Reading an antibody interface on a DUF2573 domain-containing protein

Third from the end of the target chain, in the loop after a helix, sits an aspartate that the antibody's heavy chain meets mainly through its own backbone. The target is a DUF2573 domain-containing protein from Paenibacillus, and the binder is an antibody Fv, a heavy-chain and a light-chain variable domain. The structures and binding effects described here are all computed, not measured, and only experiments could confirm them.

Target sequence: MTDNLSASFDALLEKYADLLTGHTDTATVEKVKMWALYNHMHKTMPNLTRHWNNANPEGKAAVRALFEEIKQMNEAHRANEGDEQ
Starting design: VH: QVQLQESGPGLVAPSQSLSITCTVSGFSLTKHNVNWVRQPPGKGLEWLGMIVNDGSTAYNSALKSRLSISKDNSKSQVFLKMNSLHTDDTARYYCARGIKNTMHYWGQGTTLTVSS VL: DIVLTQSPASLSASVGETVTITCRASGNVKNKLAWYQQKQGKSPQLLVYSASNLKDGVPSRFSGSGSGTQYSLKINSLQPEDFGSYYCQHYAQIPFTFGGGTKLEIK

A model of the two together, with the target as the first chain:
Amino acid sequence: MTDNLSASFDALLEKYADLLTGHTDTATVEKVKMWALYNHMHKTMPNLTRHWNNANPEGKAAVRALFEEIKQMNEAHRANEGDEQ
Amino acid sequence: QVQLQESGPGLVAPSQSLSITCTVSGFSLTKHNVNWVRQPPGKGLEWLGMIVNDGSTAYNSALKSRLSISKDNSKSQVFLKMNSLHTDDTARYYCARGIKNTMHYWGQGTTLTVSS
Amino acid sequence: DIVLTQSPASLSASVGETVTITCRASGNVKNKLAWYQQKQGKSPQLLVYSASNLKDGVPSRFSGSGSGTQYSLKINSLQPEDFGSYYCQHYAQIPFTFGGGTKLEIK
């Protein structure tokens, strides 16, 4: 991956996290990446994620908490956008 | 000018249900969120939930199984319902209009006492 | 849920003094933090939003600061009308939560 593509994609991810959660800090961007990738893996290869969940109950719980956290940030962000000045 | 006013039953027995109405004026419920906040006597503020301009709701995690927030946009009214009341639910209940998720305008509050 | 811990829980100060109230969050609230004042017997009133923005009409002796998990409200040159309770509140994610409050008594 070239430096130009890597930089432009990082900017895209930051914008995506901003539109999804209203936050652009590094930790939130990394959470959004993990959330999106896990969701994609589960949709395209559910046997992989199911097997991983069965073998790793702590990991399963952590992914559930991640998804809940993203949902909670998204809910606050959407409420903010609908709440006019 | 923006105004909110809460009205409720005042005194309710345990295990019964609460219904409080927030009547608003000076703004449209289709453009602003309304929050519910309570304060037990001598204690701090507790966020209960909100209803968003589009009608979606969000609730306090500890209370969500007992709470329901709804509204009637045409009557400029927001409703808070709470089931299975305990004496711990004794508090002053406020509604507040948000601006970008902060609570800029507050009603005077209405007191609920839960007692036998 | 993000827990907000205010300190001190209560505070006595003289007119003209400067005081600082702190609010520590159990997770990063990303400047989505507000401060409210509540005088005895009255509804809360917004003072500060977005960590540092003063609501219109709030005296300039009030100021908010902080980032991440640490936030402060500063009151310069206390006036008799400043006594009451102060609450921080975050709105970074659902549910919103309040701090436990700080009671300010003026001597």

That aspartate is target D83. In the starting model, heavy-chain N33, I99, K100 and N101 all make backbone hydrogen bonds to it. Next door, heavy-chain K31 and H32 hold target E84. Heavy-chain M50 and V52 pack on target A79, and the side chains of K100 and N101 reach backbone on the target helix. The light chain covers the other side: K30 forms a salt bridge with target D25, Q93 and I94 meet target Q72, and A92 bonds to target H23 through its backbone.

A mutation such as G98Y replaces glycine 98 with tyrosine, and numbers simply count along each chain. Each variant below is compared with the running best, which at first is the starting design.

What happens if heavy-chain M50I and N101R, in the second and third heavy-chain loops, are combined with light-chain A92V in the third light-chain loop?

Prediction: this variant ranks far worse, and the running best stays. M50 packs on target A79, N101 bonds to the backbone of target A76 and N80, and A92 bonds to target H23. The model finds no reliable placement for the variant, so its new contacts can't be read and no single mutation can be blamed.

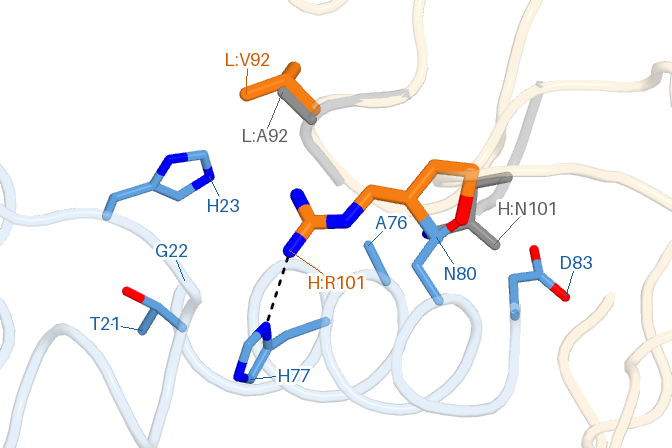
Close-up of heavy-chain N101R and light-chain A92V near target T21, G22, H23, A76, H77, N80 and D83, with old side chains gray, new ones orange and target residues blue. The close-ups each come from a single predicted structure, whose polar contacts are dashed; only those that persist from model to model count as bonds in the text.

How does the design respond to heavy-chain K31V and I99Y together with light-chain K32Q, one mutation in each of three loops?

Prediction: it ranks worse, so none of the three is kept. Y99 still bonds to target D83 and packs on Q85, and Q32 still packs on target H23. V31, however, loses K31's backbone pairing with target E84 and only grazes that residue. Heavy-chain H32 also loses E84, and K100 loses its side-chain bond to the backbone of N80. The weakened hold on E84 may contribute, though the mutations came together.

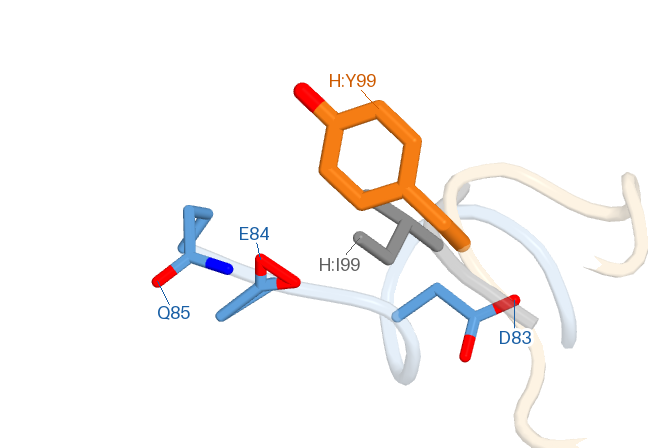
Close-up of heavy-chain I99Y near target D83, E84 and Q85.

Can light-chain A92, whose backbone bonds to target H23, be trimmed to glycine with A92G alone?

Prediction: the variant ranks worse, and alanine remains. The bond to H23 is still there, as expected for a contact made by the backbone. The listed contacts therefore don't explain the drop.

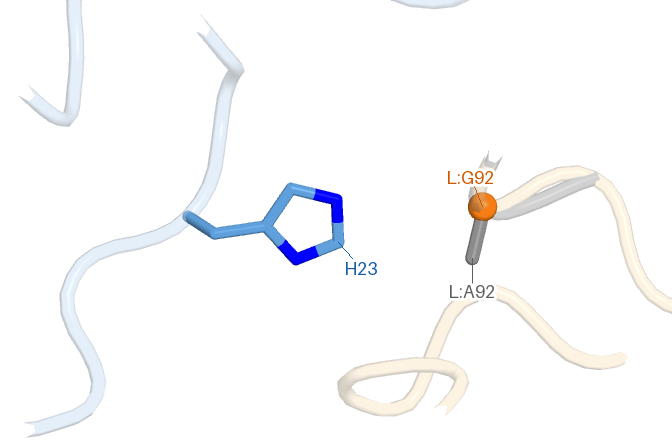
Close-up of light-chain A92G near target H23.

What do heavy-chain H32F and N33G do, side by side in the first heavy-chain loop?

Prediction: the pair ranks far worse and is dropped. Before the change, the H32 side chain bonds to the backbone of target E84, while the N33 side chain bonds to the backbone of A79. Neither phenylalanine nor glycine has a side chain that can make such hydrogen bonds, which may matter here. The variant has no dependable modelled placement, so this remains an inference about the pair.

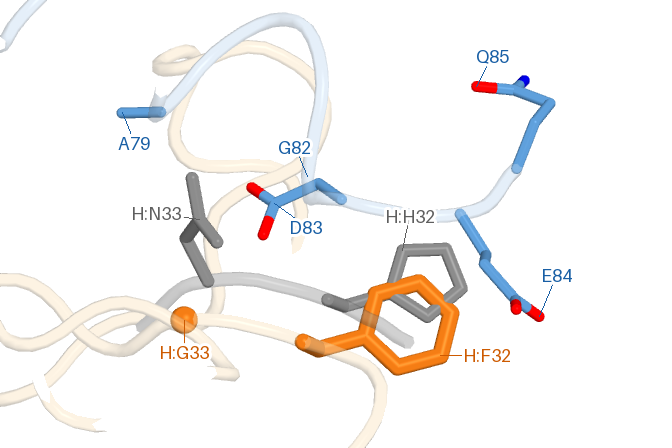
Close-up of heavy-chain H32F and N33G near target A79, G82, D83, E84 and Q85.

In the third heavy-chain loop, what follows from K100R, which keeps the positive charge, combined with N101D, which adds a negative one?

Prediction: far worse again, with the running best unchanged. K100 and N101 both reach the backbone of target N80 with their side chains and bond to D83 through their own backbones. No trustworthy pose emerges to show what replaces those contacts. Arginine at 101 also appeared in a variant ranked far worse, so the sign of the charge alone is not an adequate explanation.

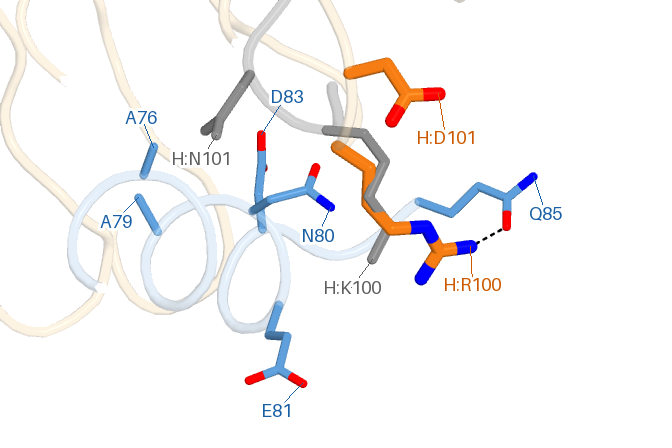
Close-up of heavy-chain K100R and N101D near target A76, A79, N80, E81, D83 and Q85.

Suppose heavy-chain G98T joins light-chain Y91N and A92W, adding bulk at 98 and 92. Where does that leave the design?

Prediction: it ranks worse, and all three mutations are set aside. T98 gains a hydrogen bond to target D83, and W92 packs on H23 while keeping the backbone bond there. N91 only grazes A76, as Y91 did. Meanwhile, heavy-chain K100 loses its backbone pairing with D83, and both K100 and N101 lose side-chain bonds to the backbone of N80. Those losses may outweigh the gains.

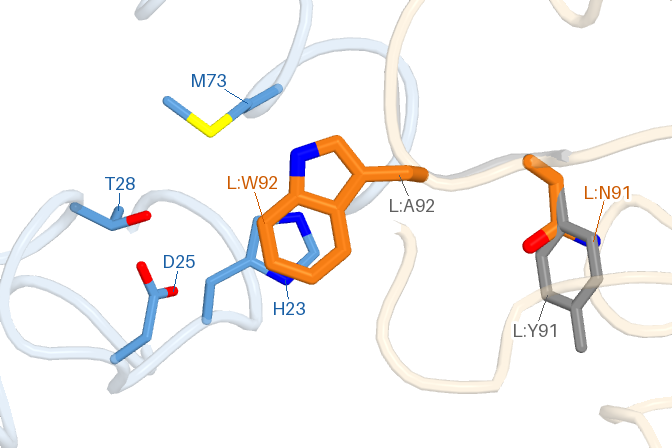
Close-up of light-chain A92W and Y91N near target H23, D25, T28 and M73.

What about heavy-chain V52P in the second loop, with R97L and G98S at the start of the third?

Prediction: this one ranks far worse and is not carried forward. V52 packs on target A79, whereas R97 and G98 make only slight contact with the chain end. The variant lacks a reliable placement, so the contacts can't say which mutation does the harm.

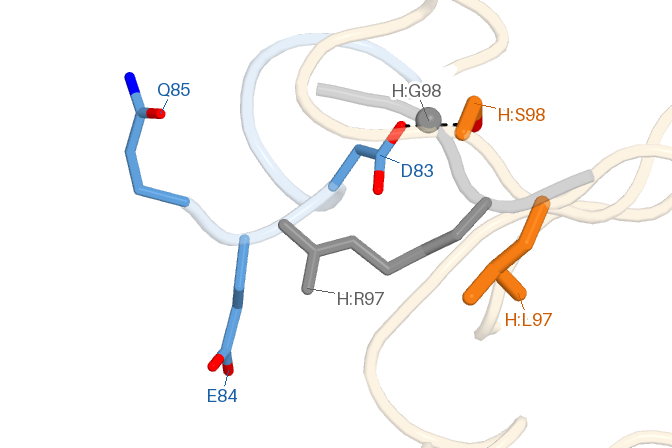
Close-up of heavy-chain G98S and R97L near target D83, E84 and Q85.

Heavy-chain G98 lightly touches target D83 and E84. Would a large aromatic side chain there, G98Y alone, change the ranking?

Prediction: yes, to far worse, so glycine stays. With a single mutation, the effect belongs to this position. Tyrosine is much larger than glycine and may not fit, but with no confident model the clash can't be confirmed.

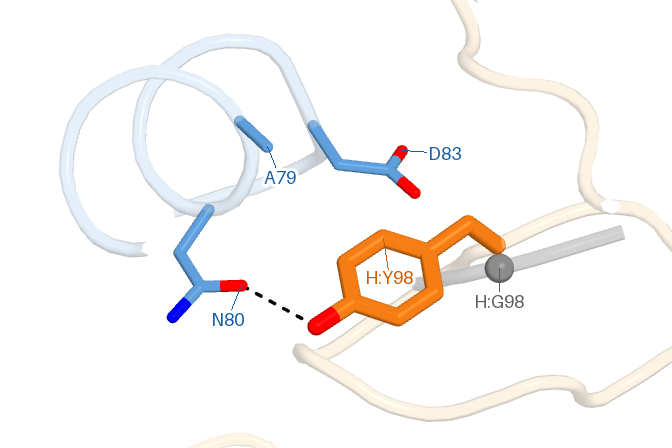
Close-up of heavy-chain G98Y near target A79, N80 and D83.

Light-chain I94 lies in the third light-chain loop, against target E75 and A76. What does the acidic swap I94E do?

Prediction: the variant ranks about the same, and the running best is kept as it was. E94 still packs on E75 and A76, but it loses the backbone pairing with target Q72 and brings its negative charge close to that of E75. This repulsion may cancel any benefit from a more polar side chain.

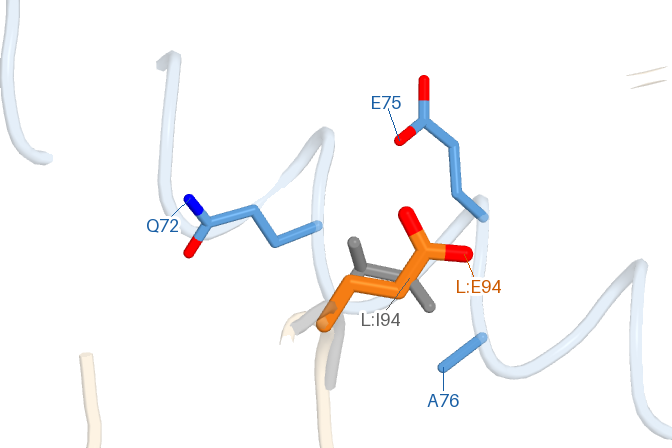
Close-up of light-chain I94E near target Q72, E75 and A76.

Next door, light-chain Q93 bonds to target Q72 and packs on Q72 and M73. Does the greasy replacement Q93V matter?

Prediction: hardly; the rank is about the same, and glutamine stays. V93 keeps the packing and gives up the hydrogen bond. That bond seems to carry little weight in the computed ranking.

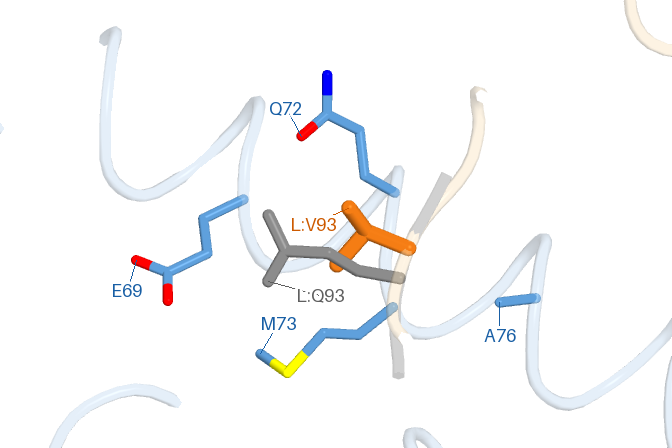
Close-up of light-chain Q93V near target E69, Q72, M73 and A76.

Returning to light-chain position 94, what does the small, polar and uncharged I94T do?

Prediction: it ranks better and becomes the running best. T94 keeps the backbone pairing with target Q72 and gains a hydrogen bond to E75, while its own packing on A76 goes. Light-chain F96 now packs on A76, though heavy-chain K100 loses its packing on Q85. Threonine can hydrogen-bond to E75 without adding a like charge, a plausible reason for the difference from glutamate.

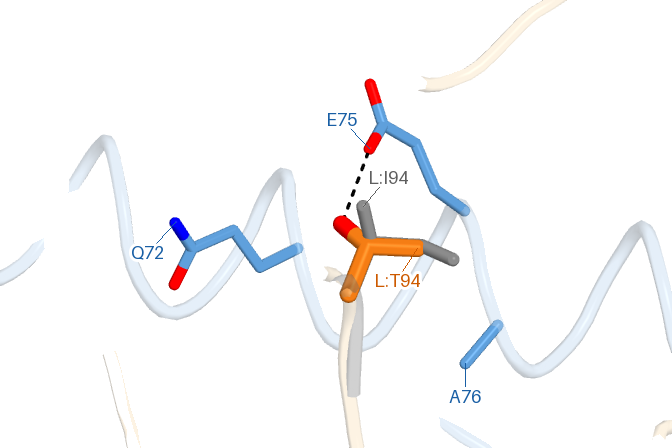
Close-up of light-chain I94T near target Q72, E75 and A76.

With T94 in place, how do heavy-chain H32K, N33Y and N53T fare together?

Prediction: far worse, so none is adopted. K32 forms a salt bridge with target D83 but gives up E84. Y33 packs on A79 yet loses N33's bonds to A79 and D83, and T53 has no steady contact where N53 held G82. Heavy-chain I99 also loses its bond to D83. One new salt bridge apparently doesn't repay the loss of several polar contacts.

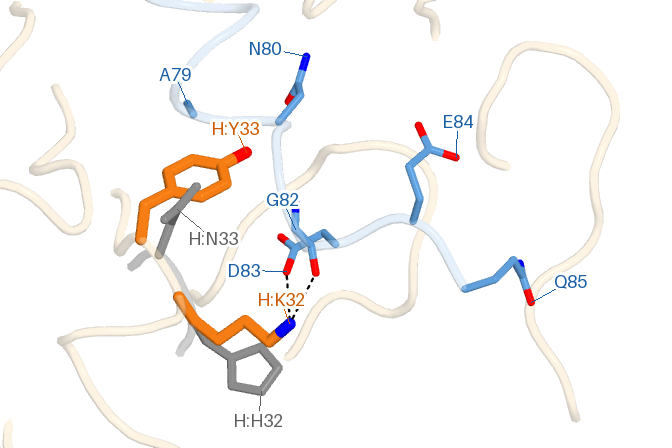
Close-up of heavy-chain H32K and N33Y near target A79, N80, G82, D83, E84 and Q85.

What if heavy-chain V52T is combined with light-chain K30H and Q93R, the last placing a positive charge near target E69?

Prediction: the trio ranks better, and all three mutations enter the running best. R93 forms a salt bridge with E69 while still meeting Q72 and M73. T52 keeps V52's packing on A79, and H30 keeps the contact with H23 but not D25. Two bonds disappear, from heavy-chain N53 to G82 and from light-chain A92 to H23. The pairing of opposite charges at R93 is a likely contributor, but it wasn't tested alone.

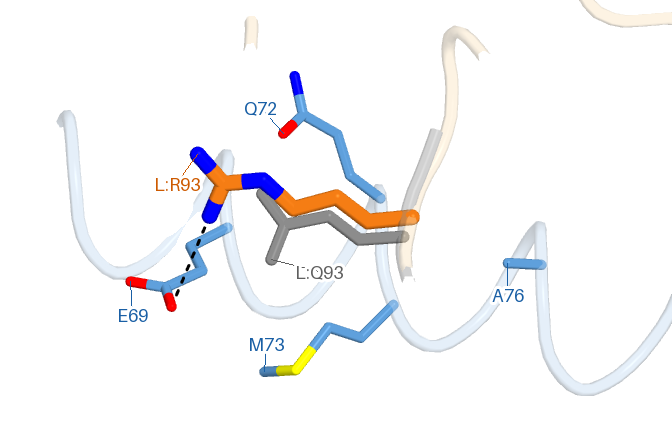
Close-up of light-chain Q93R near target E69, Q72, M73 and A76.

Heavy-chain K100 bonds to target N80 and D83. What does K100P do on its own?

Prediction: it ranks far worse, and lysine is retained. P100 loses the contacts with N80 and D83 and packs on E84 instead. Neighboring heavy-chain contacts shift too: K31 no longer packs on E84, nor I99 on Q85. Proline has a rigid ring and no polar side chain, so it is a poor stand-in for lysine here.

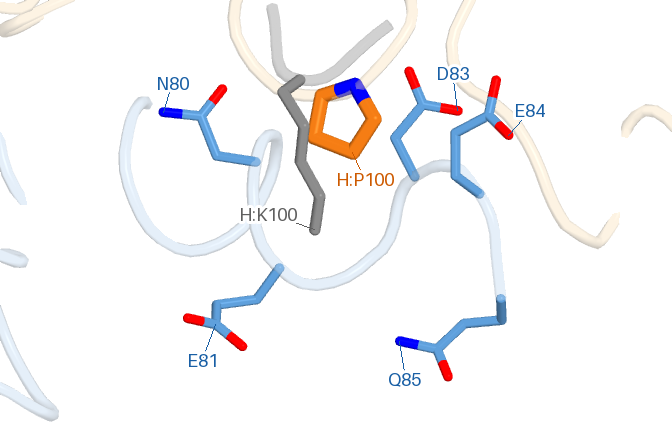
Close-up of heavy-chain K100P near target N80, E81, D83, E84 and Q85.

Heavy-chain N53T returns, this time with light-chain Y91D. Does the company change the result?

Prediction: this pair ranks better, and both mutations are carried forward. T53 only skims target G82, where N53 had packed, and D91 lightly touches A76 and N80. Light-chain D1 gains a hydrogen bond to Q72, while T94 loses its packing on A76. These modest shifts don't clearly explain the gain, and the two mutations can't be separated.

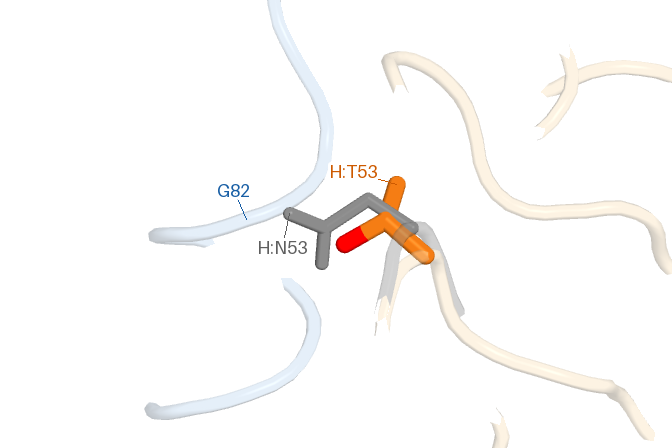
Close-up of heavy-chain N53T near target G82.

Now position 53 gets a large aromatic side chain, heavy-chain T53Y, alongside light-chain P95S. What is the effect?

Prediction: the variant ranks far worse, leaving T53 and P95 in place. Y53 packs on target G82, and heavy-chain N33 gains a hydrogen bond to D83. On the light-chain side, S95 loses its slight touch on Q72, D1 loses its bond to that residue, and T94 no longer packs on E75. More contact at 53 clearly isn't enough, though which mutation costs more is unknown.

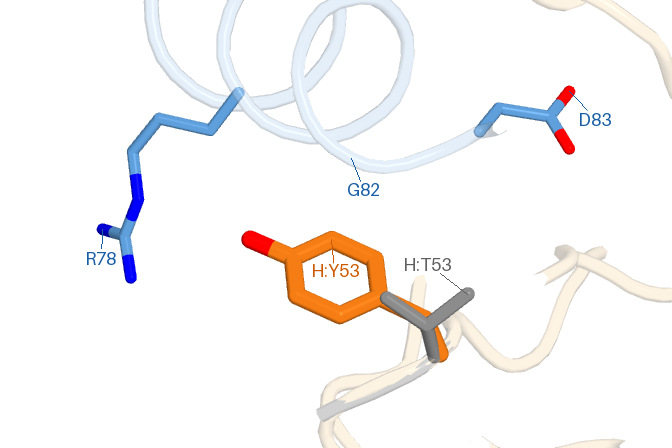
Close-up of heavy-chain T53Y near target R78, G82 and D83.

Finally, what comes of heavy-chain K31R with light-chain P95R and F96W?

Prediction: it ranks far worse, and the running best stands. R31 preserves K31's contacts with target E84, W96 still packs on A76, and R95 even forms a salt bridge with E68. But heavy-chain K100 loses its backbone bonds to N80 and its backbone pairing with D83, and light-chain D1 loses Q72. The new charge pair may not make up for that disruption.

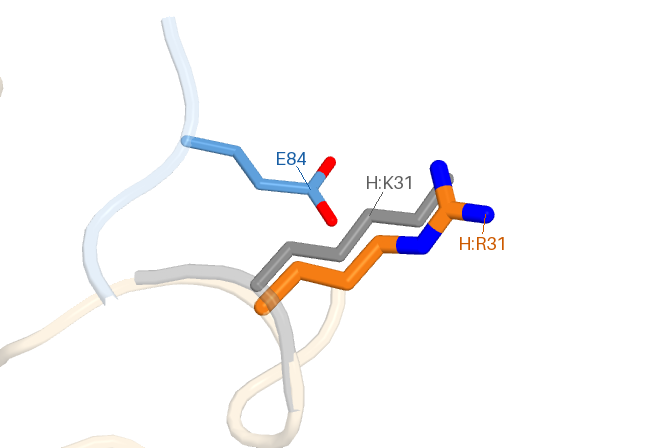
Close-up of heavy-chain K31R near target E84.

The overall best therefore carries heavy-chain V52T and N53T with light-chain K30H, Y91D, Q93R and I94T. It is predicted to rank far better than the start, with a confidently modelled interface.

Final design: VH: QVQLQESGPGLVAPSQSLSITCTVSGFSLTKHNVNWVRQPPGKGLEWLGMITTDGSTAYNSALKSRLSISKDNSKSQVFLKMNSLHTDDTARYYCARGIKNTMHYWGQGTTLTVSS VL: DIVLTQSPASLSASVGETVTITCRASGNVHNKLAWYQQKQGKSPQLLVYSASNLKDGVPSRFSGSGSGTQYSLKINSLQPEDFGSYYCQHDARTPFTFGGGTKLEIK

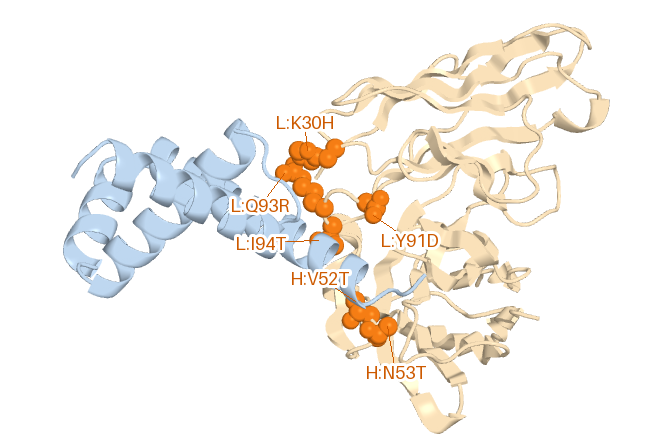
The whole final complex, with the target pale blue, the binder pale orange and the side chains that differ from the start as orange spheres.

What does this target want from a binder? The predictions favor a heavy chain that keeps its polar grip on the chain end and nearby helix. K100 is the clearest case: proline alone ranks far worse, and arginine fails in company. N101, H32 and N33 also look worth keeping, since every variant changing them ranks far worse, but none was changed alone. At 98, glycine is favored; tyrosine alone ranks far worse, and threonine and serine sit in losing combinations.

Beside target A79, threonine at heavy-chain 52 is compatible with a better design. At 53, threonine appears in both a better and a far worse variant, so its value depends on context or partners; tyrosine there appears only in a losing pair.

On the light chain, the best-supported choice is a small, uncharged polar residue at 94, facing target E75: threonine helps alone, while glutamate doesn't. At 93, arginine suits acidic target E69, with the caution that it arrived in a trio. Alanine at 92 is best left alone, and proline at 95 is the safer choice because both replacements appear in losing combinations. Above all, the predictions advise against trading the heavy chain's contacts with N80 and D83 for a new contact elsewhere.